# Substitutions in a nanobody designed against an actinomycete monooxygenase

The target was antibiotic biosynthesis monooxygenase from Actinomycetes.

Target sequence: MPVNVEHALLTVADGQSEKFEEAFKAAQEVIVKADGCLFVDLLRQTGSRTSYLLIVAWASHSAATEGFRSSEFFAQWNELLTPYYSTTPDHIYFDLLSHFPPDA

Starting nanobody (VHH), numbered sequentially along the chain: QVQLVESGGGSVQAGGSLRLSCAASGNISDFLWAGWFRQGPGKEREGVASIDIADGTGYYTDSVKGRFTISQDNAKNTIYLQMNSLKPEDTAMYFCAGQRLVIGDSGERIAKNYWGRGTQVTVSS

Structure prediction before any mutation:
């Protein structure tokens, strides 16, 4: 099964970005424990104070949508991060077709 | 203040069925998600199933997929777990949980988790 990459556009309430980024340091330690989580990246849109892209790589799509969402890690993750969102994030899932150059 | 109260637990033979209910004292439509967790003897608590309250989509851990069904009845403020084809390894204390976004005393947003006290499910071989 291909690696599955989750993208979520996150919009954080105005004035909450530093607190959100600090909370994310704890949240990343939670989600990485979920079965099938390969890595987590948080990106802030260049020039923005409030717009972020979350990238999570999963061993499979079901690890993301069934495994994680039915786990205690999902509860802990949302407890840490949901208070900072100004809108409900949309989650989009991609099958990884090409990764180049190969990991060292 | 929201309380979650589980019911429907009990003893059953392997291959049997049980239906757990989780009654909320407030509107479950205000929850972001609700779900069921379980803790077997000598084990850490694990998730079993969750439901997205807004759209009703259920998610299941691999060990119960195809056997258990989570559902919601907003009119009764109740979340259900239908457990079919039960196995001895399903023996556990089952907890209902849910999460709401609430406003704290100082106006801050808080993601608040609610947990029931649990209901015992015992499956004999």
């Amino acid at each position: 099964m291909p690696v599955n990459v989750e993208h979520a556009l996150l919009t954080v309430a105005d004035g909450q970005s530093e607190k959100f980024e600090e909370a994310f340091k704890a949240a990343q330690e939670v989600i990485v424990k979920a079965d099938g989580c390969l890595f987590v990246d948080l990106l802030r849109q260049t020039g923005s104070r409030t717009s972020y892209l979350l990238i999570v790589a999963w061993a499979s799509h079901s690890a993301a949508t069934e495994g994680f969402r039915s786990s205690e890690f999902f509860a802990q993750w949302n407890e840490l991060l949901t208070p900072y969102y100004s809108t409900t994030p949309d989650h989009i899932y991609f099958d990884l077709l090409s990764h180049f150059p190969p990991d060292a | 203040q929201v309380q979650l109260v589980e019911s429907g637990g009990g003893s059953v033979q392997a291959g049997g069925s049980l239906r757990l209910s989780c009654a909320a004292s407030g509107n479950i439509s205000d929850f972001l998600w609700a779900g069921w967790f379980r803790q077997g003897p000598g084990k850490e608590r694990e998730g079993v199933a969750s439901i997205d309250i807004a759209d009703g989509t259920g998610y299941y851990t691999d060990s119960v997929k195809g056997r258990f069904t989570i559902s919601q009845d907003n009119a009764k403020n109740t979340i259900y777990l239908q457990m079919n084809s039960l196995k001895p390894e399903d023996t556990a204390m089952y907890f209902c949980a849910g999460q709401r976004l609430v406003i704290g005393d100082s106006g801050e947003r808080i993601a608040k988790n609610y947990w029931g006290r649990g209901t015992q499910v015992t499956v004999s071989s």

All structures and effects on binding were predicted computationally, and none was measured.

## 1. Ser50→Tyr

When Ser50→Tyr was applied to the binder's CDR2, contact with the target was predicted to weaken. Ser50 had donated a hydrogen bond to the backbone of target Arg69, whereas the variant could not be placed reliably. A large aromatic ring probably did not fit so near the target's main chain. The starting design remained the template.

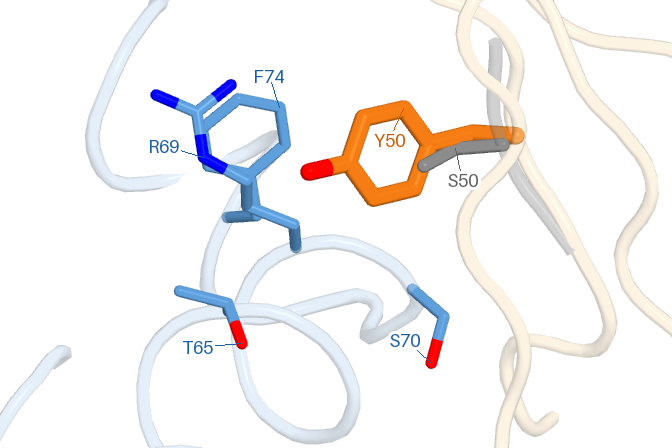
Ser50→Tyr overlaid on the template's pose, with the old side chain in gray, the new in orange, and target Thr65, Arg69, Ser70 and Phe74 in blue. In every panel, a dashed line is a polar contact in that particular model; a bond that most other predictions lack is treated as absent in the text.

## 2. Ala54→Arg

As a result of Ala54→Arg in CDR2, predicted affinity increased. Alanine had made no persistent contact, but the longer arginine reached target Thr88, a loop residue, and may have helped by widening the interface. Binder Leu32 and Leu101 also gained packing against target Thr82 and Pro83, respectively. This variant became the template.

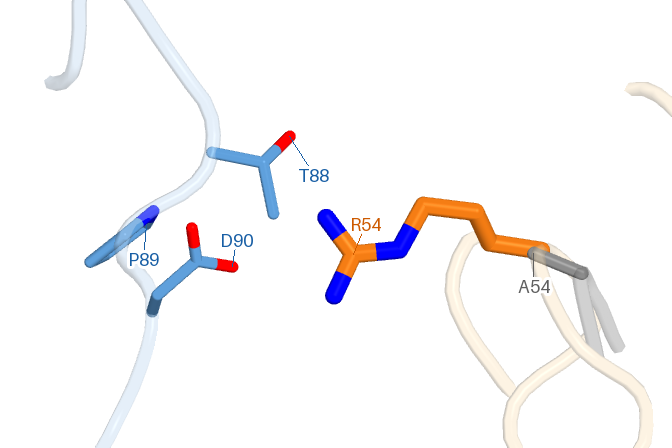
Ala54→Arg, shown with target Thr88, Pro89 and Asp90.

## 3. Asp52→Glu and Gln99→Thr

The modelled interaction between the target and the variant carrying Asp52→Glu and Gln99→Thr suffered. In the template, Asp52 of CDR2 formed a salt bridge with target Arg69, while Gln99 of CDR3 hydrogen-bonded to the backbone of target Ala75 and lay against target Asn78. No dependable binding mode emerged for the variant. Lengthening the acid or shortening the glutamine could each have disturbed these contacts, and neither substitution was kept.

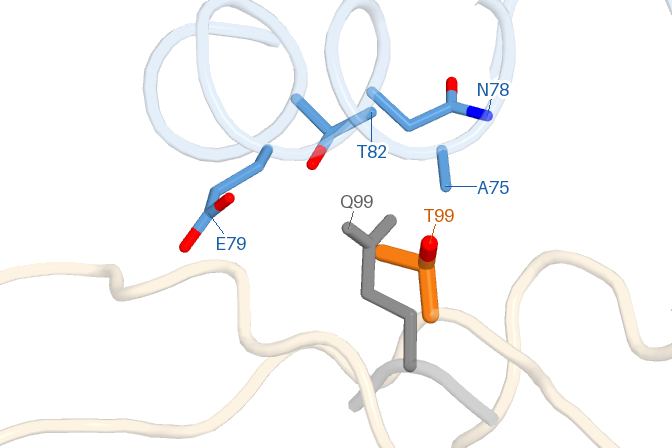
Gln99→Thr, shown with target Ala75, Asn78, Glu79 and Thr82.

## 4. Ala111→Leu

When Ala111→Leu was introduced into CDR3, binding was predicted to weaken greatly. The alanine methyl group had nestled against target Glu79 and Pro83, about one helical turn apart. With leucine, the arrangement of the complex became uncertain, suggesting too little room for a branched side chain. Alanine was retained.

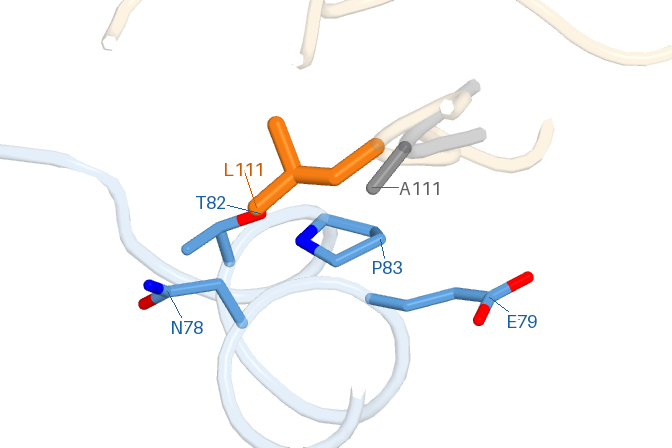
Ala111→Leu overlaid on the template's pose, with target Asn78, Glu79, Thr82 and Pro83.

## 5. Tyr59→Val and Arg109→Phe

As a result of Tyr59→Val and Arg109→Phe, computed affinity fell sharply. Tyr59 of CDR2 had rested on target Thr65 and Arg69. Arg109 of CDR3 had lain against target Pro83 and hydrogen-bonded to the backbone of target Tyr85. The variant had no well-defined pose and was discarded. Valine's smaller surface and phenylalanine's lack of a side-chain donor were both plausible causes.

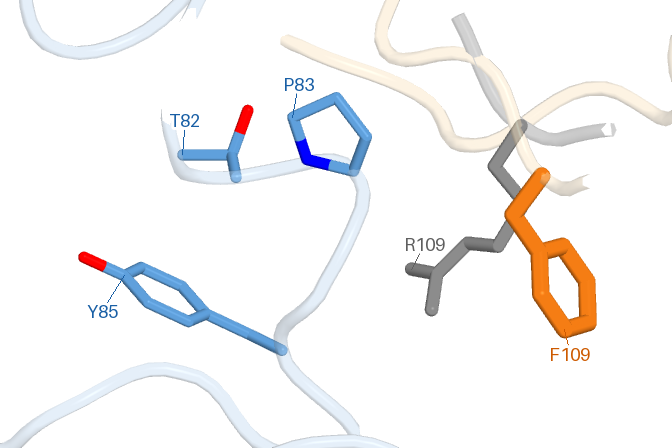
Arg109→Phe, shown with target Thr82, Pro83 and Tyr85.

## 6. Asn113→Thr

The predicted interaction between the target and the Asn113→Thr variant benefited greatly. Both the old and new CDR3 residues hydrogen-bonded to target Glu79. Elsewhere, binder Tyr59 gained contact with target Glu66, and binder Arg54 lost contact with target Thr88. These shifts did not explain so large a gain, although the β-branched threonine may have steadied the loop. The variant became the template.

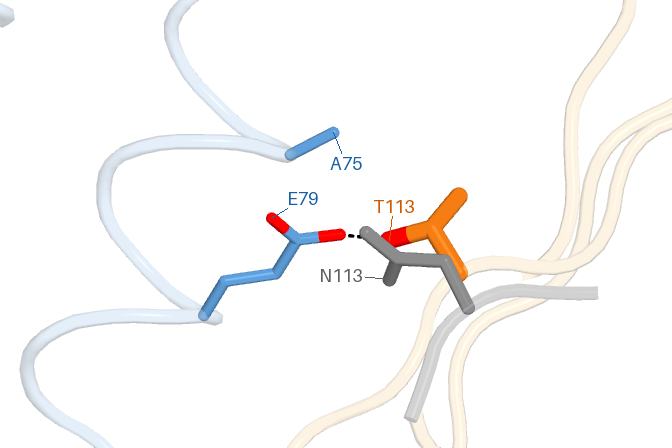
Asn113→Thr, shown with target Ala75 and Glu79.

## 7. Trp33→Tyr and Thr113→Asn

When Trp33→Tyr and Thr113→Asn were applied together, modelled binding weakened markedly. Trp33 of CDR1 had contacted target Phe74 and Ala75, of which tyrosine kept only Phe74. Binder residue 113 still bonded to target Glu79. Undoing the preceding substitution probably contributed to the loss, leaving the tyrosine's own effect unresolved. The template was unchanged.

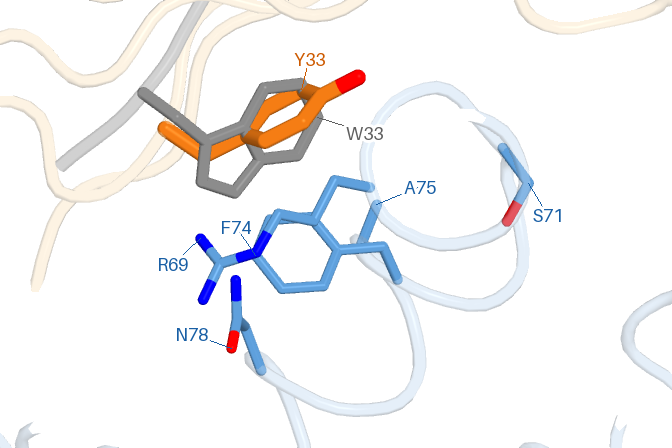
Trp33→Tyr, shown with target Arg69, Ser71, Phe74, Ala75 and Asn78.

## 8. Ala111→Leu

As a result of Ala111→Leu, now made in the template containing Thr113, predicted affinity dropped steeply. Alanine's fit against target Glu79 and Pro83 again gave way to an uncertain placement of the binder. The same result in two backgrounds supported the inference that space here was tight, and leucine was rejected.

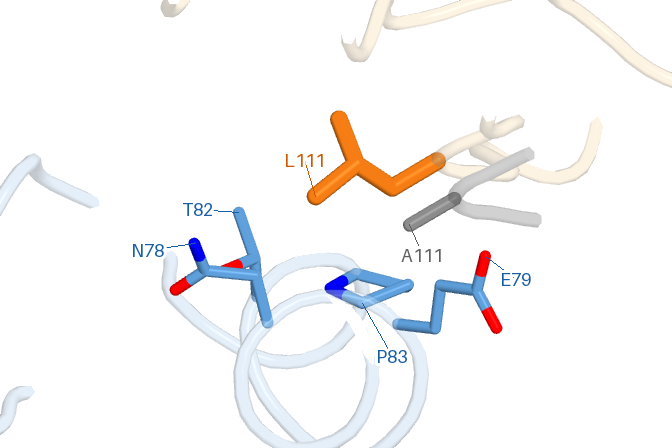
Ala111→Leu, shown with target Asn78, Glu79, Thr82 and Pro83.

## 9. Trp33→Asn and Ser106→Glu

The computed interaction between the target and the variant carrying Trp33→Asn and Ser106→Glu improved. Tryptophan had packed against target Phe74 and Ala75, whereas asparagine only grazed target Phe74 and Asn78. CDR3 residue 106 made no lasting contact before or after.

Binder Gln99, however, gained packing against target Ala75 and a hydrogen bond to target Asn78, and binder Arg54 returned to target Thr88. Removing the bulky indole may have let Gln99 settle against the helix, but the effects of the two substitutions were not separated. Both entered the template.

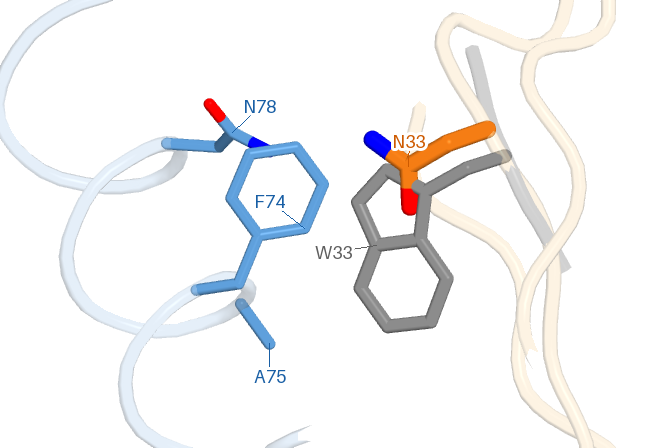
Trp33→Asn, shown with target Phe74, Ala75 and Asn78.

## 10. Asn33→Gln and Arg109→Lys

When Asn33→Gln and Arg109→Lys were applied, contact with the target was predicted to weaken substantially. Glutamine packed against target Phe74, which asparagine had only brushed. Lysine stayed against target Pro83 but lost arginine's hydrogen bonds to the backbone of target Pro83 and Tyr85. Positive charge alone may therefore have been insufficient, although the glutamine could also have contributed. Neither was carried forward.

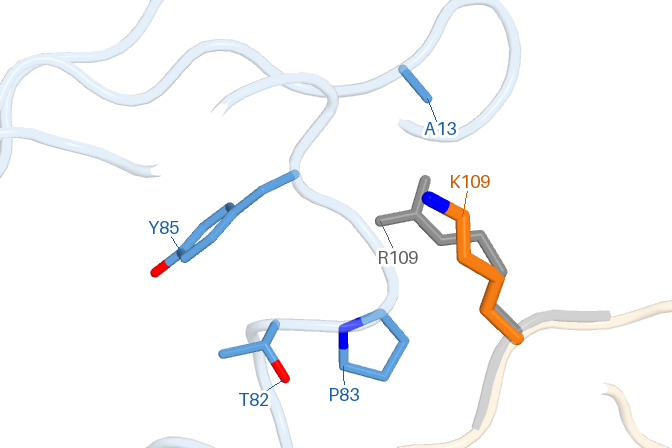
Arg109→Lys, shown with target Ala13, Thr82, Pro83 and Tyr85.

## 11. Ser50→Ala and Ile110→Leu

As a result of Ser50→Ala and Ile110→Leu, expected affinity decreased. Lacking a hydroxyl, alanine lost the hydrogen bond to the backbone of target Arg69 and only skimmed that residue and target Ser70. CDR3 residue 110 remained in marginal contact with target Pro83. The lost bond was the more evident explanation, though it was not isolated, and the template was retained.

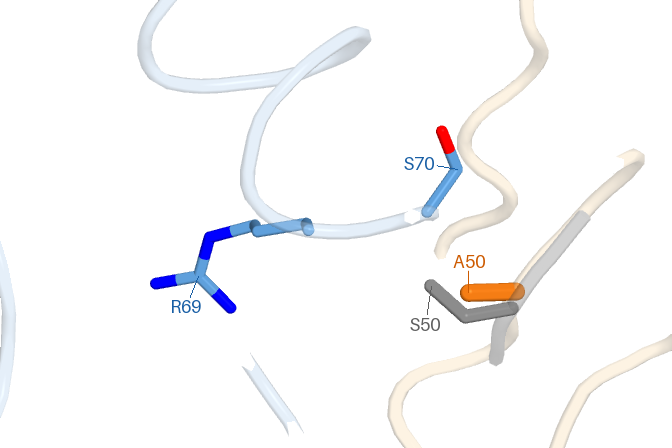
Ser50→Ala, shown with target Arg69 and Ser70.

## 12. Asn33→Lys

The modelled interaction between the target and the Asn33→Lys variant suffered severely. Asparagine had lightly touched target Phe74 and Asn78, whereas the lysine variant could not be positioned with confidence. A long, charged side chain may have been hard to accommodate beside the target's phenyl ring. Asparagine was kept.

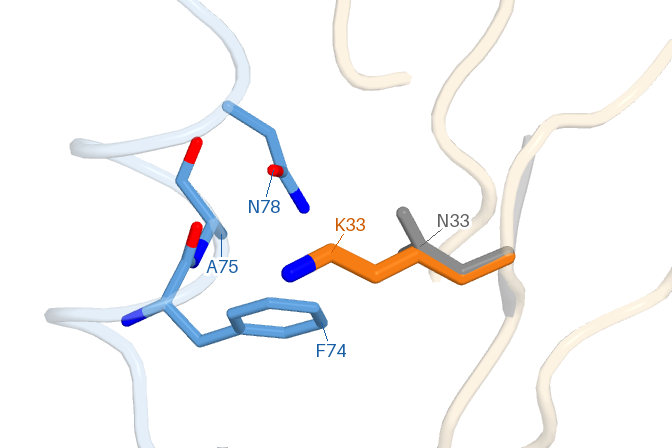
Asn33→Lys overlaid on the template's pose, with target Phe74, Ala75 and Asn78.

## 13. Arg109→Gln

When Arg109→Gln was applied, binding was predicted to become much weaker. Glutamine preserved both the packing against target Pro83 and the hydrogen bond to its backbone, but lost the bond to target Tyr85. The shorter, neutral amide apparently could not bridge two backbone carbonyls as the guanidinium group had. Arginine stayed in the template.

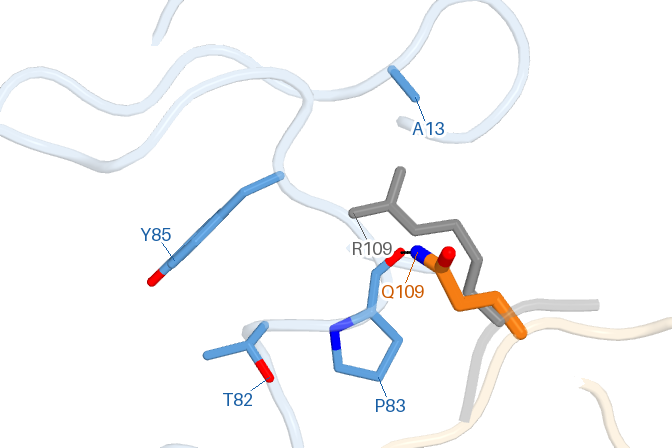
Arg109→Gln, shown with target Ala13, Thr82, Pro83 and Tyr85.

## 14. Arg54→Lys and Thr113→Asn

As a result of Arg54→Lys and Thr113→Asn, computed affinity decreased greatly. Binder Arg54 had leaned on target Thr88, and binder Thr113 had bonded to target Glu79. The variant yielded no reliable complex and was set aside. Given round 6, the return to asparagine might have sufficed for the loss, so little could be concluded about lysine.

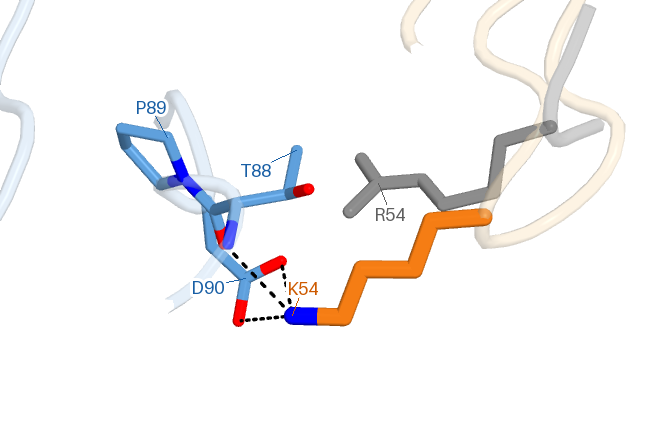
Arg54→Lys, shown with target Thr88, Pro89 and Asp90.

## 15. Tyr59→Ile

The predicted interaction between the target and the Tyr59→Ile variant deteriorated sharply. Tyrosine had spanned target Thr65, Glu66 and Arg69, but with isoleucine the binding mode was unresolved. This single substitution suggested that hydrophobicity alone could not replace a broad, flat ring on this helical surface. Tyrosine was retained.

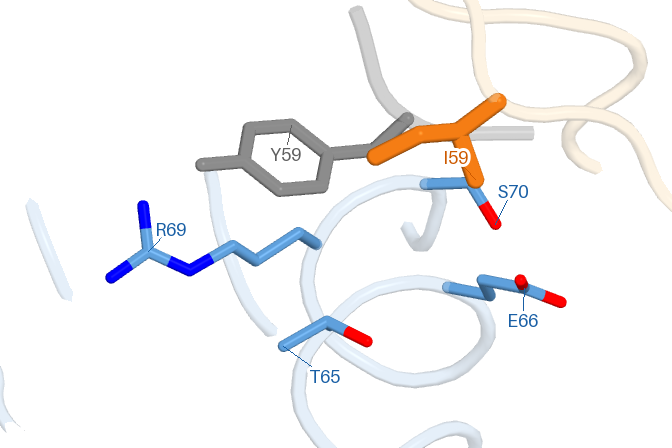
Tyr59→Ile, shown with target Thr65, Glu66, Arg69 and Ser70.

## 16. Ile110→Tyr

When Ile110→Tyr was introduced, modelled binding weakened greatly. Both side chains made only glancing contact with target Pro83. Binder Arg45 gained packing against target Glu72, and the backbone of binder Thr113 gained a hydrogen bond to target Glu79, while binder Leu101 parted from target Thr82. These mixed changes did not readily account for the size of the loss. The substitution was not kept.

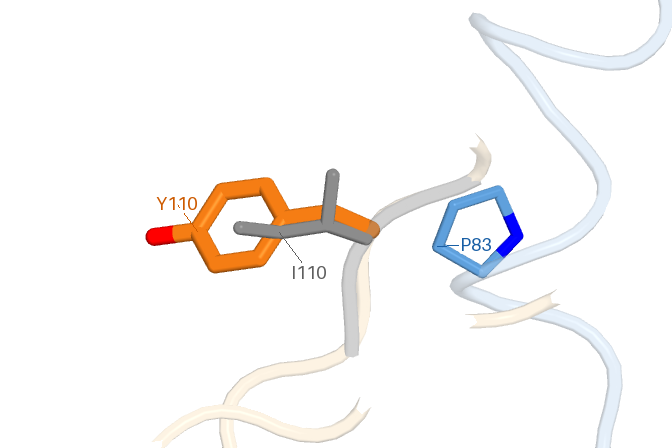
Ile110→Tyr, shown with target Pro83.

## 17. Arg109→Ile

As a result of Arg109→Ile, predicted affinity fell steeply. Arginine had lain against target Pro83 and bonded to the backbone of target Pro83 and Tyr85, whereas the variant had no trustworthy pose. The short, nonpolar isoleucine side chain cannot form such bonds, which probably explained the result. The template was unchanged.

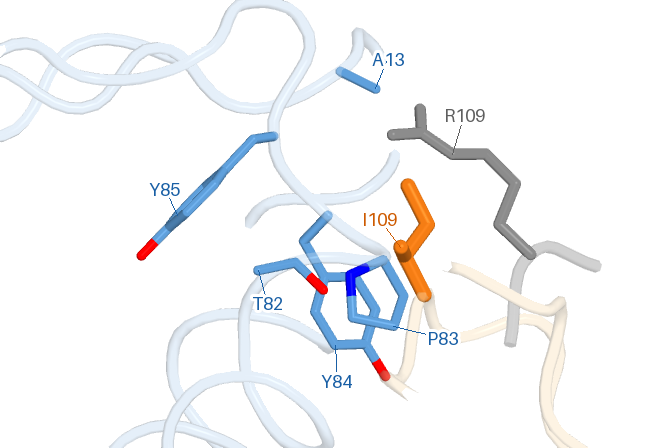
Arg109→Ile overlaid on the template's pose, with target Ala13, Thr82, Pro83, Tyr84 and Tyr85.

## The best design and the target's preferences

The best design arose in round 9 and carried Trp33→Asn, Ala54→Arg, Ser106→Glu and Asn113→Thr. It was predicted to bind far better than the starting nanobody, through a confidently modelled interface.

Final sequence: QVQLVESGGGSVQAGGSLRLSCAASGNISDFLNAGWFRQGPGKEREGVASIDIRDGTGYYTDSVKGRFTISQDNAKNTIYLQMNSLKPEDTAMYFCAGQRLVIGDEGERIAKTYWGRGTQVTVSS

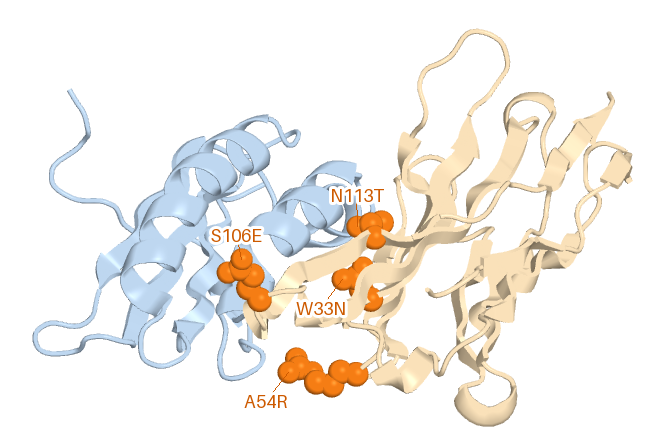
The final complex, with the target in pale blue, the binder in pale orange and the side chains that differ from the start as orange spheres.

The predictions favored a binder that combined close packing on the target's helices with hydrogen bonds to its backbone. In CDR3, they favored arginine at 109 to bridge target Pro83 and Tyr85, a small alanine at 111, and threonine over asparagine at 113 beside target Glu79. Binder Gln99 supplied hydrogen bonds to target Ala75 and Asn78, while binder Leu32 and Leu101 covered the patch formed by target Thr82 and Pro83.

In CDR2, the preferred residues were a small hydroxyl-bearing serine at 50, an aromatic tyrosine at 59 and a long arginine at 54. The binder's framework contributed contacts that were never varied: Phe37 against target Ser71 and Glu72, salt bridges from Arg45 and Lys65 to target Glu72 and Glu66, respectively, and a bond from the Tyr60 backbone to target Glu66. Binder Asn33 and Glu106 were favored as a pair.

The predictions argued against bulk at binder positions 50 and 111, lysine at 33, branched aliphatic residues at 59, tyrosine at 110 and every replacement tried for Arg109.